# Nanobody replacements against a winged helix-turn-helix protein

The target is a winged helix-turn-helix domain-containing protein from Alphaproteobacteria.

Target sequence, possibly one domain of the protein: MPVPDYETMMLPVLRLFAEGATNVSACLPALKAQFGISDQEADELLPSGTMTYLSNRAHWARTYLSKAGLLSSPRRNQHVITEKGQRFLATHPARIDNTVLAQFDDFQSWVSKPRTPLDPDGRRPARR

Starting nanobody binder, numbered sequentially: QVQLQESGGGLVQAGGSLRLSCAASGRTSSVESMGWFRKAPGKEREFVAAINLDGGTTYYADSVKGRFAFSRDNAKNTVYLQMNSLKPEDTAVYYCVADDNPYFGSESEREIDYWGQGTQVTVSS

Backbone model:
């Protein structure tokens, strides 16, 4: 099966951290298995050649979960489920996506805050 | 929570070299990657180079491969961009960036959390 988008990976990623994963690389074998991702699909590189689609999308899922306060990063490349993340999993959600993350104040703050400097011509890059 | 301070920009003749520095301060434990974007007049903002801070893997835009080299000083939370064989088309404002995603490029510009104020590099012919 093709590599899912980063939103589809959010709930599986959060569960894996709740189960003891400490970084995204440790999640990749389980994500590959859970989504039925073939070896060929798991090895497929982004057009830039910098990384695989699987790794890229899993890292973005983790980043967004962190922005919502469901994970924290006490050390580089080390992530931990927060009390907020544990409470959210206890509600037995069927899916996490950006609509779900919008319920969290930290995520709303992150989404609404301008981060990018204006271009020299006065334009501001749009948010995704 | 993270502040980025660039230095090392300036005016240089074509074929010359400059070394940009970027020092990160504040809550740097969540930073997984650092890098550089540039904005030239009349062009879109462009990815230049980045480093994954957990393994030191560096990667570059095709336009700068072989000419630019990324390095870091972990003790100082500082990264460097050595720019060699500079061309007039390298003229731009260079922005240091930092993010909690270990991988970024042109496709992720809008997601990047922290940007420096920029340093001007001007390459004269």
């Amino acid at each position: 099966m093709p590599v899912p988008d980063y939103e589809t990976m959010m709930l599986p990623v959060l569960r894996l951290f709740a189960e003891g994963a400490t970084n995204v690389s440790a999640c990749l074998p389980a994500l590959k298995a859970q989504f039925g991702i073939s070896d060929q699909e798991a090895d497929e590189l982004l057009p830039s050649g910098t990384m695989t689609y699987l790794s890229n999308r899993a890292h973005w899922a983790r980043t967004y979960l962190s922005k919502a306060g469901l994970l924290s990063s006490p050390r580089r490349n080390q992530h931990v489920i927060t009390e907020k993340g544990q409470r959210f999993l206890a509600t037995h959600p069927a899916r996490i996506d950006n609509t779900v993350l919008a319920q969290f104040d930290d995520f709303q703050s992150w989404v609404s805050k301008p981060r990018t400097p204006l271009d020299p011509d006065g334009r501001r890059p749009a948010r995704r | 929570q993270v502040q980025l301070q660039e230095s090392g920009g300036g005016l240089v003749q074509a074929g010359g070299s400059l070394r940009l520095s970027c020092a990160a301060s504040g809550r740097t434990s969540s930073v997984e990657s650092m890098g550089w974007f540039r904005k030239a007049p009349g062009k879109e903002r462009e990815f230049v180079a980045a480093i994954n801070l957990d393994g030191g893997t560096t990667y570059y835009a095709d336009s700068v491969k072989g000419r630019f080299a990324f390095s870091r000083d972990n003790a100082k939370n500082t990264v460097y961009l050595q720019m060699n064989s500079l061309k007039p088309e390298d003229t731009a404002v260079y922005y240091c960036v930092a993010d909690d995603n270990p991988y970024f490029g042109s496709e992720s510009e809008r997601e990047i959390d922290y940007w420096g104020q920029g340093t001007q590099v001007t390459v004269s012919s």

All structures and binding effects described here come from computation rather than experiment.

## CDR1 and CDR3

The first mutant changes S to F at position 29 and P to E at position 102. The binder's S29 grazes target residues S73 to R76, and its P102 rests against target H59. Predicted binding is far worse than that of the parent sequence, here the starting design. No reliable pose emerges, so neither the bulky ring nor the loss of a loop-stiffening proline can be singled out.

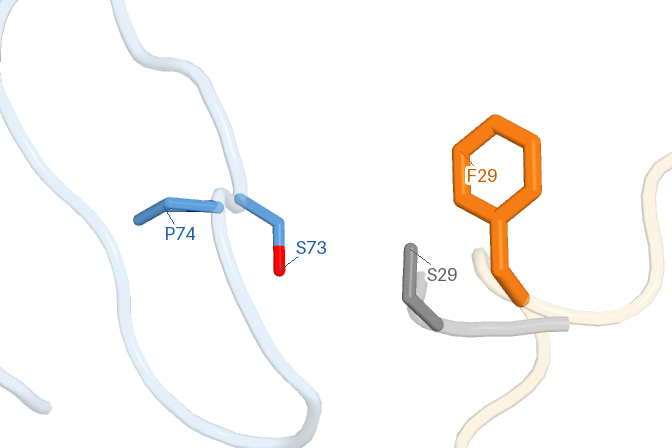
S to F at position 29 near target S73 and P74, with the old side chain gray, the new one orange and target residues blue. Here and below, any dashes link polar atoms that lie close in one sampled model; the description keeps to bonds found in a majority of the models.

The next mutant has V to Y at position 31 and E to D at position 111. Binder V31 hydrogen-bonds through its backbone to target R76, while E111 lies against target W60 and forms a salt bridge with R128. With these replacements, predicted affinity rises. Y31 keeps the backbone bond, the shorter D111 pairs with target R127 instead, and CDR1 gains hydrogen bonds to target S73 and R76. Either replacement could be responsible, and both enter the parent sequence.

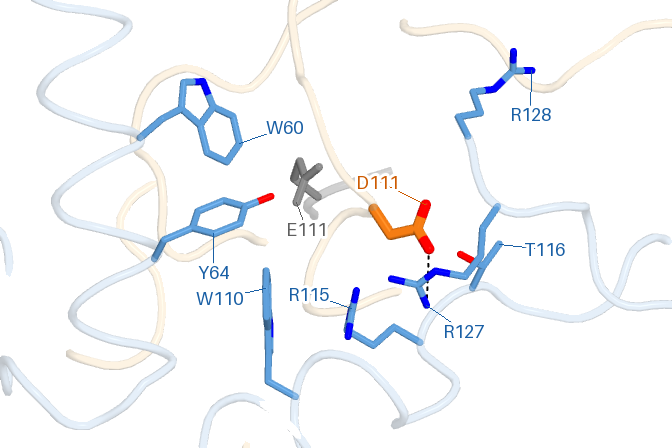
E to D at position 111, with target residues including W60, Y64, R127 and R128.

Now come Y back to V at position 31, whose backbone bonds to target R76, and D to I at position 99, which only brushes target W60. The computed effect is an improvement. Both contacts persist, but the pose shifts: binder S29 bonds backbone to backbone with target R76, and binder Y103 reaches target L46, while the recently gained CDR1 contacts go. Removing a charge beside a tryptophan may help, though the paired change leaves this unproven. The parent sequence now carries I99 and D111.

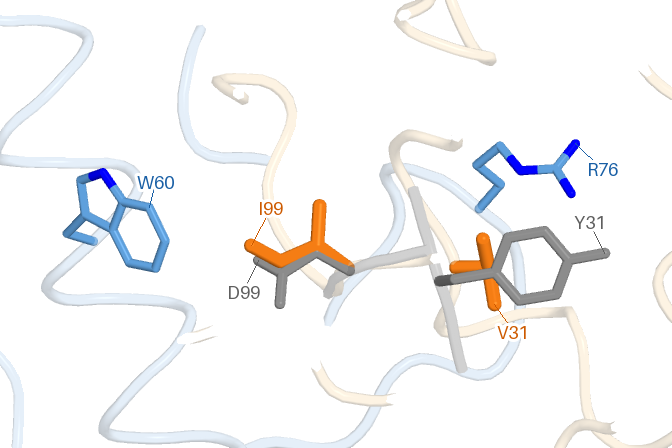
Y to V at position 31 and D to I at position 99, with target W60 and R76.

D to R at position 100 alters a binder residue that forms a salt bridge with target R62 and backbone hydrogen bonds to R62 and T63. What follows for predicted binding is severe impairment. The mutant cannot be placed with confidence, probably because a long, positive side chain is repelled by target R62 and K67. The parent sequence stands.

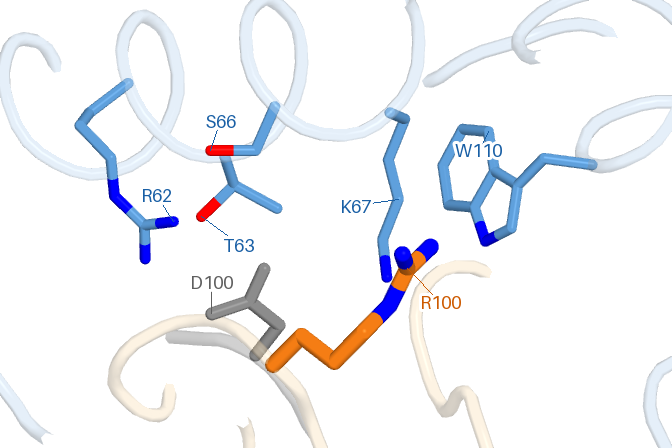
D to R at position 100, overlaid on the parent's pose, with target residues including R62, T63 and K67.

## CDR2 and CDR1

In CDR2, Y to W at position 59 enlarges a ring that leans on target T50. Modelled binding is better than that of the parent sequence. W59 keeps that contact, while binder Y103 now also meets T50 and binder S108 meets target W60. The broader ring may seat the neighboring CDR3 more snugly. This replacement acts alone, so it earns the credit, and it joins the parent sequence.

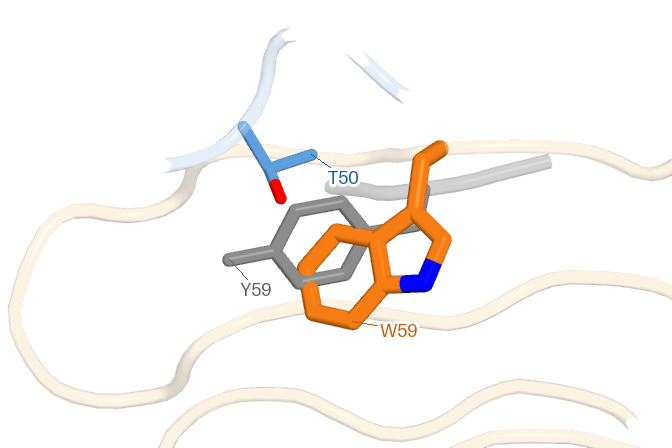
Y to W at position 59, beside target T50.

V to S at position 31 revisits the binder residue whose backbone bonds to target R76. Predicted affinity holds. S31 keeps the bond, as tyrosine did, which suggests the side chain matters little here. Nearby, binder T28 gains a hydrogen bond while S29 loses its own. The parent sequence keeps V31.

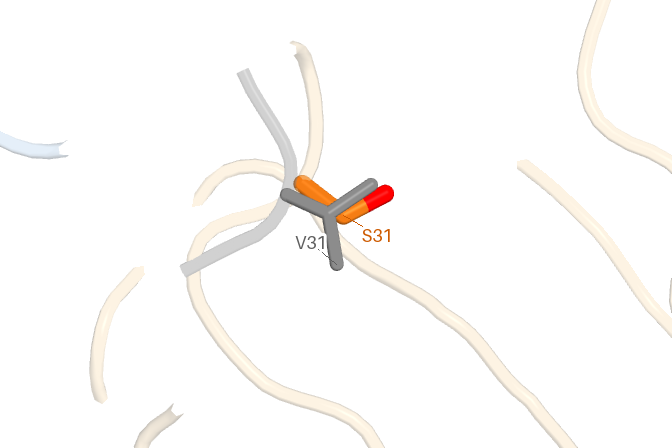
V to S at position 31, with no target residue close enough to be drawn.

## CDR3 around the target's W60 and K67

This mutant combines S to N at position 108 with D to W at position 113. Binder S108 touches target W60, and D113 makes a salt bridge with target K67 and a hydrogen bond to target W110. The predicted effect is a large reduction in binding. N108 still touches W60, whereas W113 trades the polar bonds for packing against target W110, K113 and R115. Losing the charge pair is a plausible cause, although it is not isolated. Neither replacement is kept.

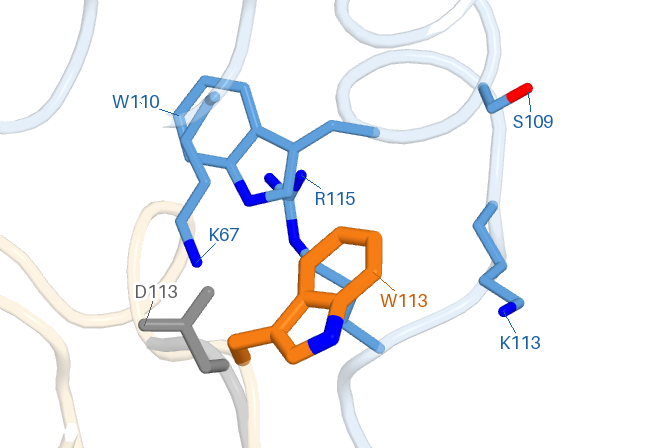
D to W at position 113, with target residues including K67, W110, K113 and R115.

I to R at position 99 changes a binder side chain that only skims target W60. Computed binding is sharply impaired. R99 presses against W60, but binder S108 loses its place there, and binder S29 and E32 lose hydrogen bonds to target R76 and N77. A long, charged side chain may crowd this spot, so I99 stays.

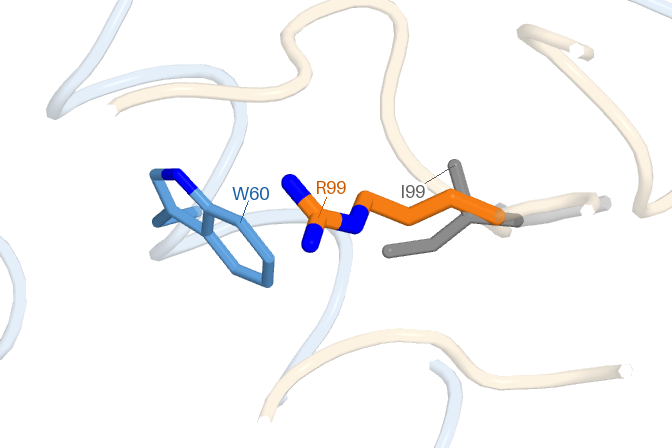
I to R at position 99, beside target W60.

Next are Y to S at position 103 and I to T at position 112. The binder's Y103 lies across target L46, T50 and M51, and its I112 backbone bonds to target R115. Binding is predicted to be far worse than that of the parent sequence. S103 instead bonds to target N56 and touches W60, T112 has no lasting contact, and the pose shifts, breaking the salt bridge from binder R45 to target D119. Serine is probably too small to cover the largely nonpolar patch, though T112 may share the blame. Both are discarded.

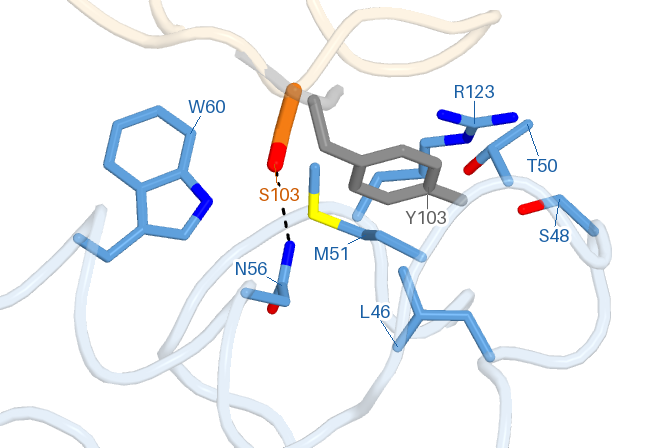
Y to S at position 103, with target residues including L46, T50, M51, N56 and W60.

Y to S at position 103, the ring on that same patch, is now paired with S to M at position 108, which touches target W60. Expected affinity falls, though less steeply. S103 hydrogen-bonds to target N56 and W60, and M108 finds no steady partner. The new polar bonds apparently do not make up for the lost packing, and the parent sequence is retained.

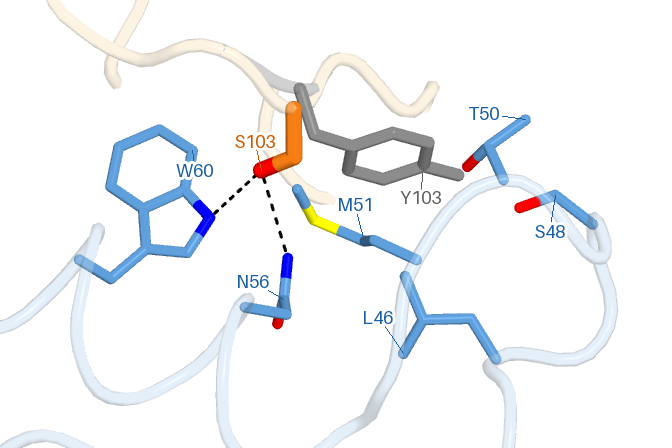
Y to S at position 103 in this mutant, with target residues including L46, M51, N56 and W60.

## Contacts with the target's loops

The following mutant carries S to R at position 30 and R to N at position 110. Binder S30 grazes target S73, while binder R110 rests on target P125 and bonds through its backbone to target R115. The modelled effect is neutral. R30 remains peripheral, and N110 keeps the backbone bond without the P125 contact, so neither original side chain seems essential. The parent sequence is unchanged.

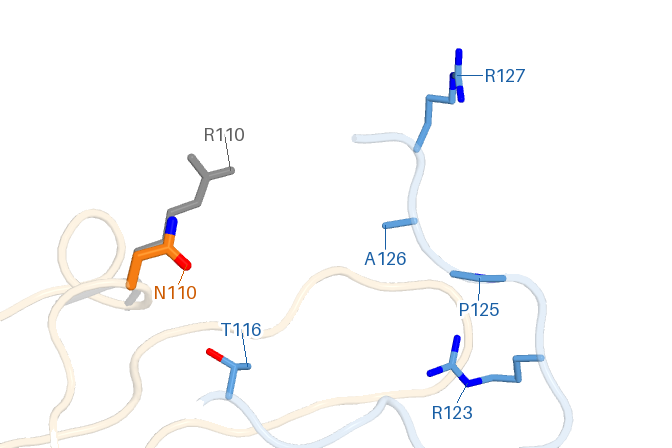
R to N at position 110, with target residues including T116, P125 and R127.

Y to F at position 103 comes with I to A at position 112. The original residues respectively cover target L46, T50 and M51 and make a backbone bond to target R115. What follows is a large predicted loss of binding. F103 retains only T50, and A112 hardly reaches R115. The tyrosine hydroxyl may help position the ring, or the isoleucine may brace the backbone; this pair cannot tell us which. Neither replacement carries forward.

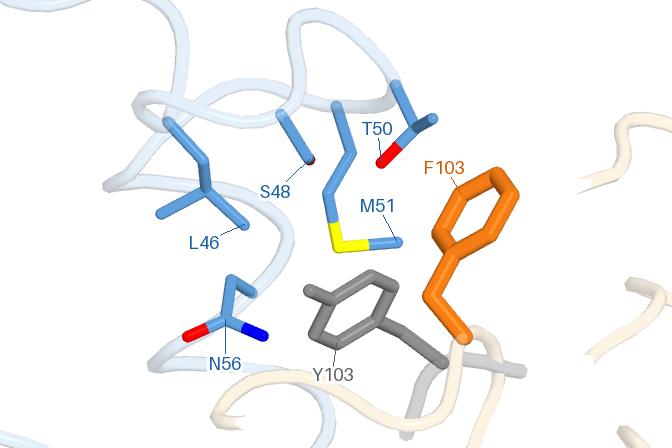
Y to F at position 103, with target residues including L46, T50 and M51.

Consider T to Y at position 28 and D to N at position 54. Binder T28 just brushes target R76, and D54 sits against target N77. Predicted binding is on par with that of the parent sequence, which is kept. Y28 adds a backbone bond to R76, binder S29 loses its bond to target S73, and N54 sits much as the aspartate did. A negative charge at position 54 appears dispensable.

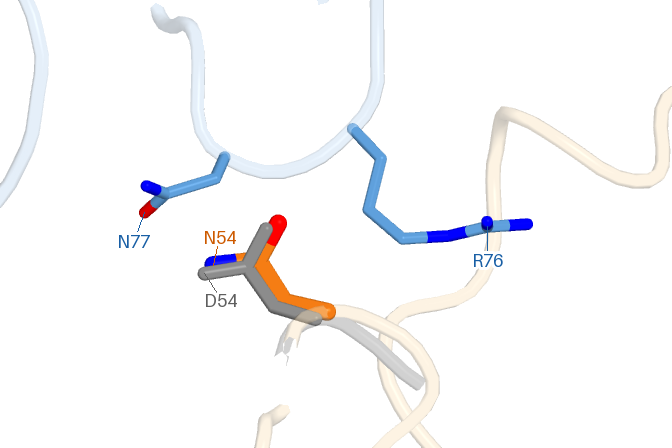
D to N at position 54, with target R76 and N77.

I to P at position 112 and D to Y at position 113 alter adjacent binder residues, the former bonded to target R115 and the latter to target K67 and W110. Computed affinity falls steeply. P112 loses steady contact, Y113 merely rests against W110, and the pose shifts, bringing binder E107 to target P47 and S48. Proline cannot donate a backbone hydrogen bond and tyrosine cannot form the salt bridge, so either could explain the loss. Both are dropped.

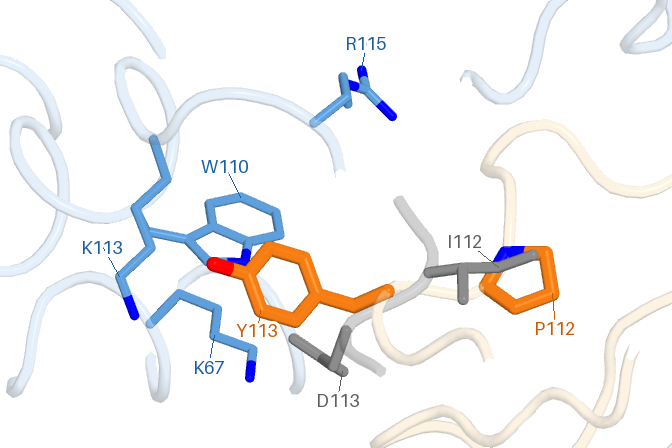
I to P at position 112 and D to Y at position 113, with target K67, W110, K113 and R115.

## CDR loops along the target's helix and neighboring loops

Another mutant has T to V at position 28 and D to G at position 100. Binder T28 skims target R76, while D100 now forms salt bridges with target R62 and K67 and lies against T63. The predicted effect is a large reduction in binding. V28 stays marginal, G100 only grazes T63 and K67, and the pose shifts. Together with the arginine result, this suggests that position 100 needs its negative charge. The parent sequence stays.

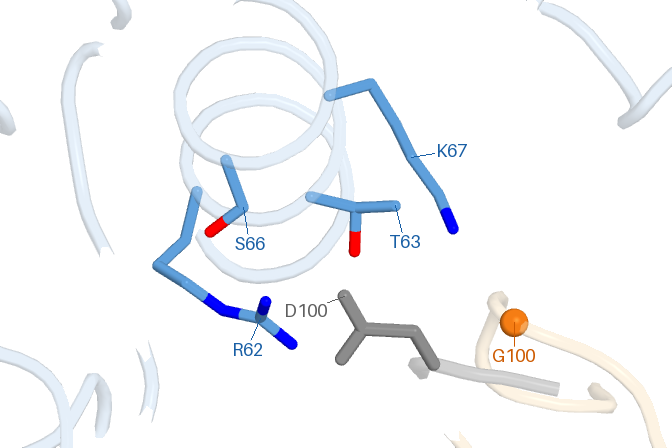
D to G at position 100, with target R62, T63, S66 and K67.

S to T at position 29 is combined with I to M at position 99. Binder S29 hydrogen-bonds to the backbones of target S73 and R76 and touches R75, while I99 brushes target W60. Modelled binding is severely impaired. T29 keeps the S73 bond and touches P74 and R75, but loses the R76 bond. M99 presses on W60, and binder S108 loses contact there, as it did with R99. Extra bulk at either site could be the cause, and neither replacement is adopted.

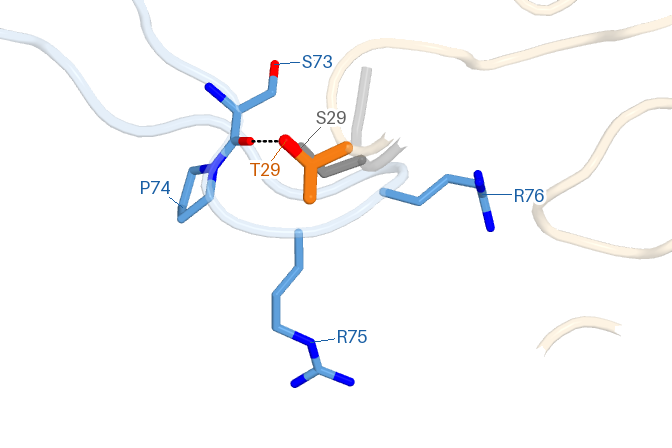
S to T at position 29, with target S73, P74, R75 and R76.

Y to L at position 103 accompanies R to N at position 110. Binder Y103 covers target L46, T50 and M51, and binder R110 contacts target R115 and P125. Predicted binding is far worse than that of the parent sequence, which stands. The binder adopts a different pose, with L103 lacking a stable contact and N110 only grazing target P114. Since N110 was tolerated earlier, leucine is the likelier cause, suggesting that hydrophobicity alone cannot replace the tyrosine.

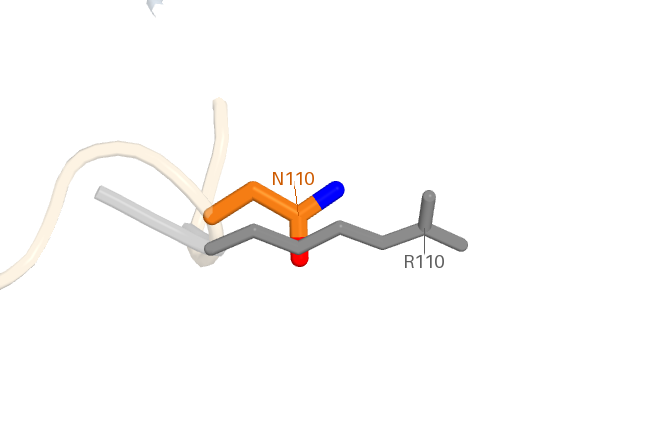
R to N at position 110, with the old binder overlaid on the new pose and no target residue close enough to be drawn.

D to Y at position 54, against target N77, is paired with Y to Q at position 103, on the target's L46, T50 and M51 patch. Expected affinity drops sharply. Y54 still touches N77, while Q103 bonds to T50 and touches M51 but loses L46. The missing ring is again a plausible reason, although Y54 may contribute. Neither replacement is kept.

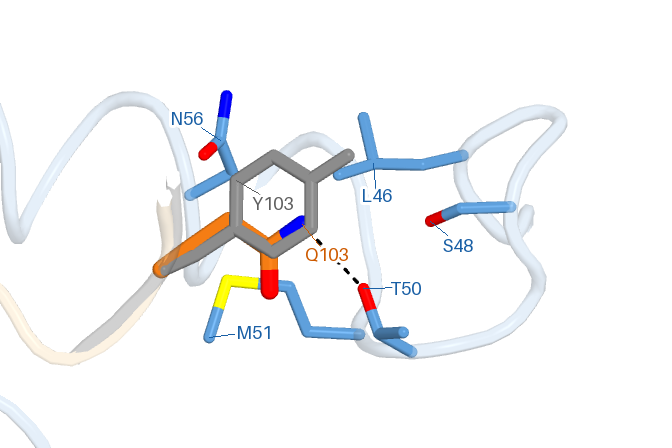
Y to Q at position 103, with target residues including L46, T50 and M51.

## What this target wants

The best design carries Y to W at position 59, D to I at position 99 and E to D at position 111. It is predicted to bind far better than the starting design, with a confidently modelled interface.

Its sequence is: QVQLQESGGGLVQAGGSLRLSCAASGRTSSVESMGWFRKAPGKEREFVAAINLDGGTTWYADSVKGRFAFSRDNAKNTVYLQMNSLKPEDTAVYYCVAIDNPYFGSESERDIDYWGQGTQVTVSS

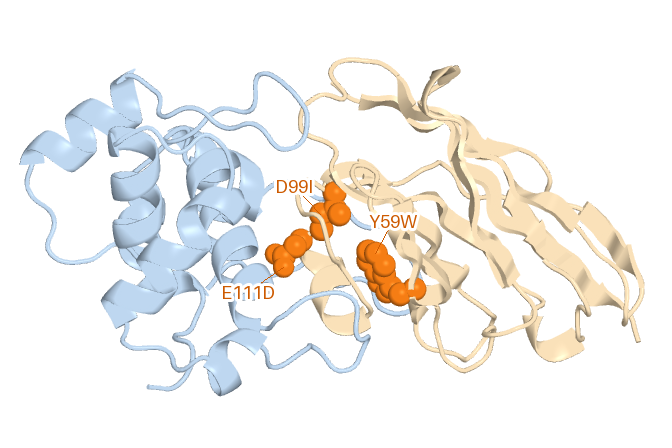
The whole final complex, with the target pale blue, the binder pale orange and side chains that differ from the start as orange spheres.

The predictions favor acidic CDR3 residues facing the target's basic ones: binder D100 against target R62 and K67, and binder D113 against target K67 and W110. Binder D111 ends up against target W60 and hydrogen-bonded to Y64. They also favor aromatic cover near target T50, with tryptophan at binder position 59 and tyrosine at 103, which extends to target L46 and M51.

Isoleucine is favored at binder position 99 and at 112, whose backbone bonds to target R115. A small serine at 29 suits the target's S73 to R76 loop. Binder framework residues K39, R45, Y95 and W115 meet the target's R115 to P120 stretch, though none is varied here. Binder positions 28, 30, 31, 54 and 110 each tolerate at least one replacement without a predicted gain.

The predictions argue most directly against arginine at binder positions 99 and 100. With less certainty, because the replacements come in pairs, they also discourage removing the acid at 100 or 113, enlarging S29, or replacing P102, Y103 or I112.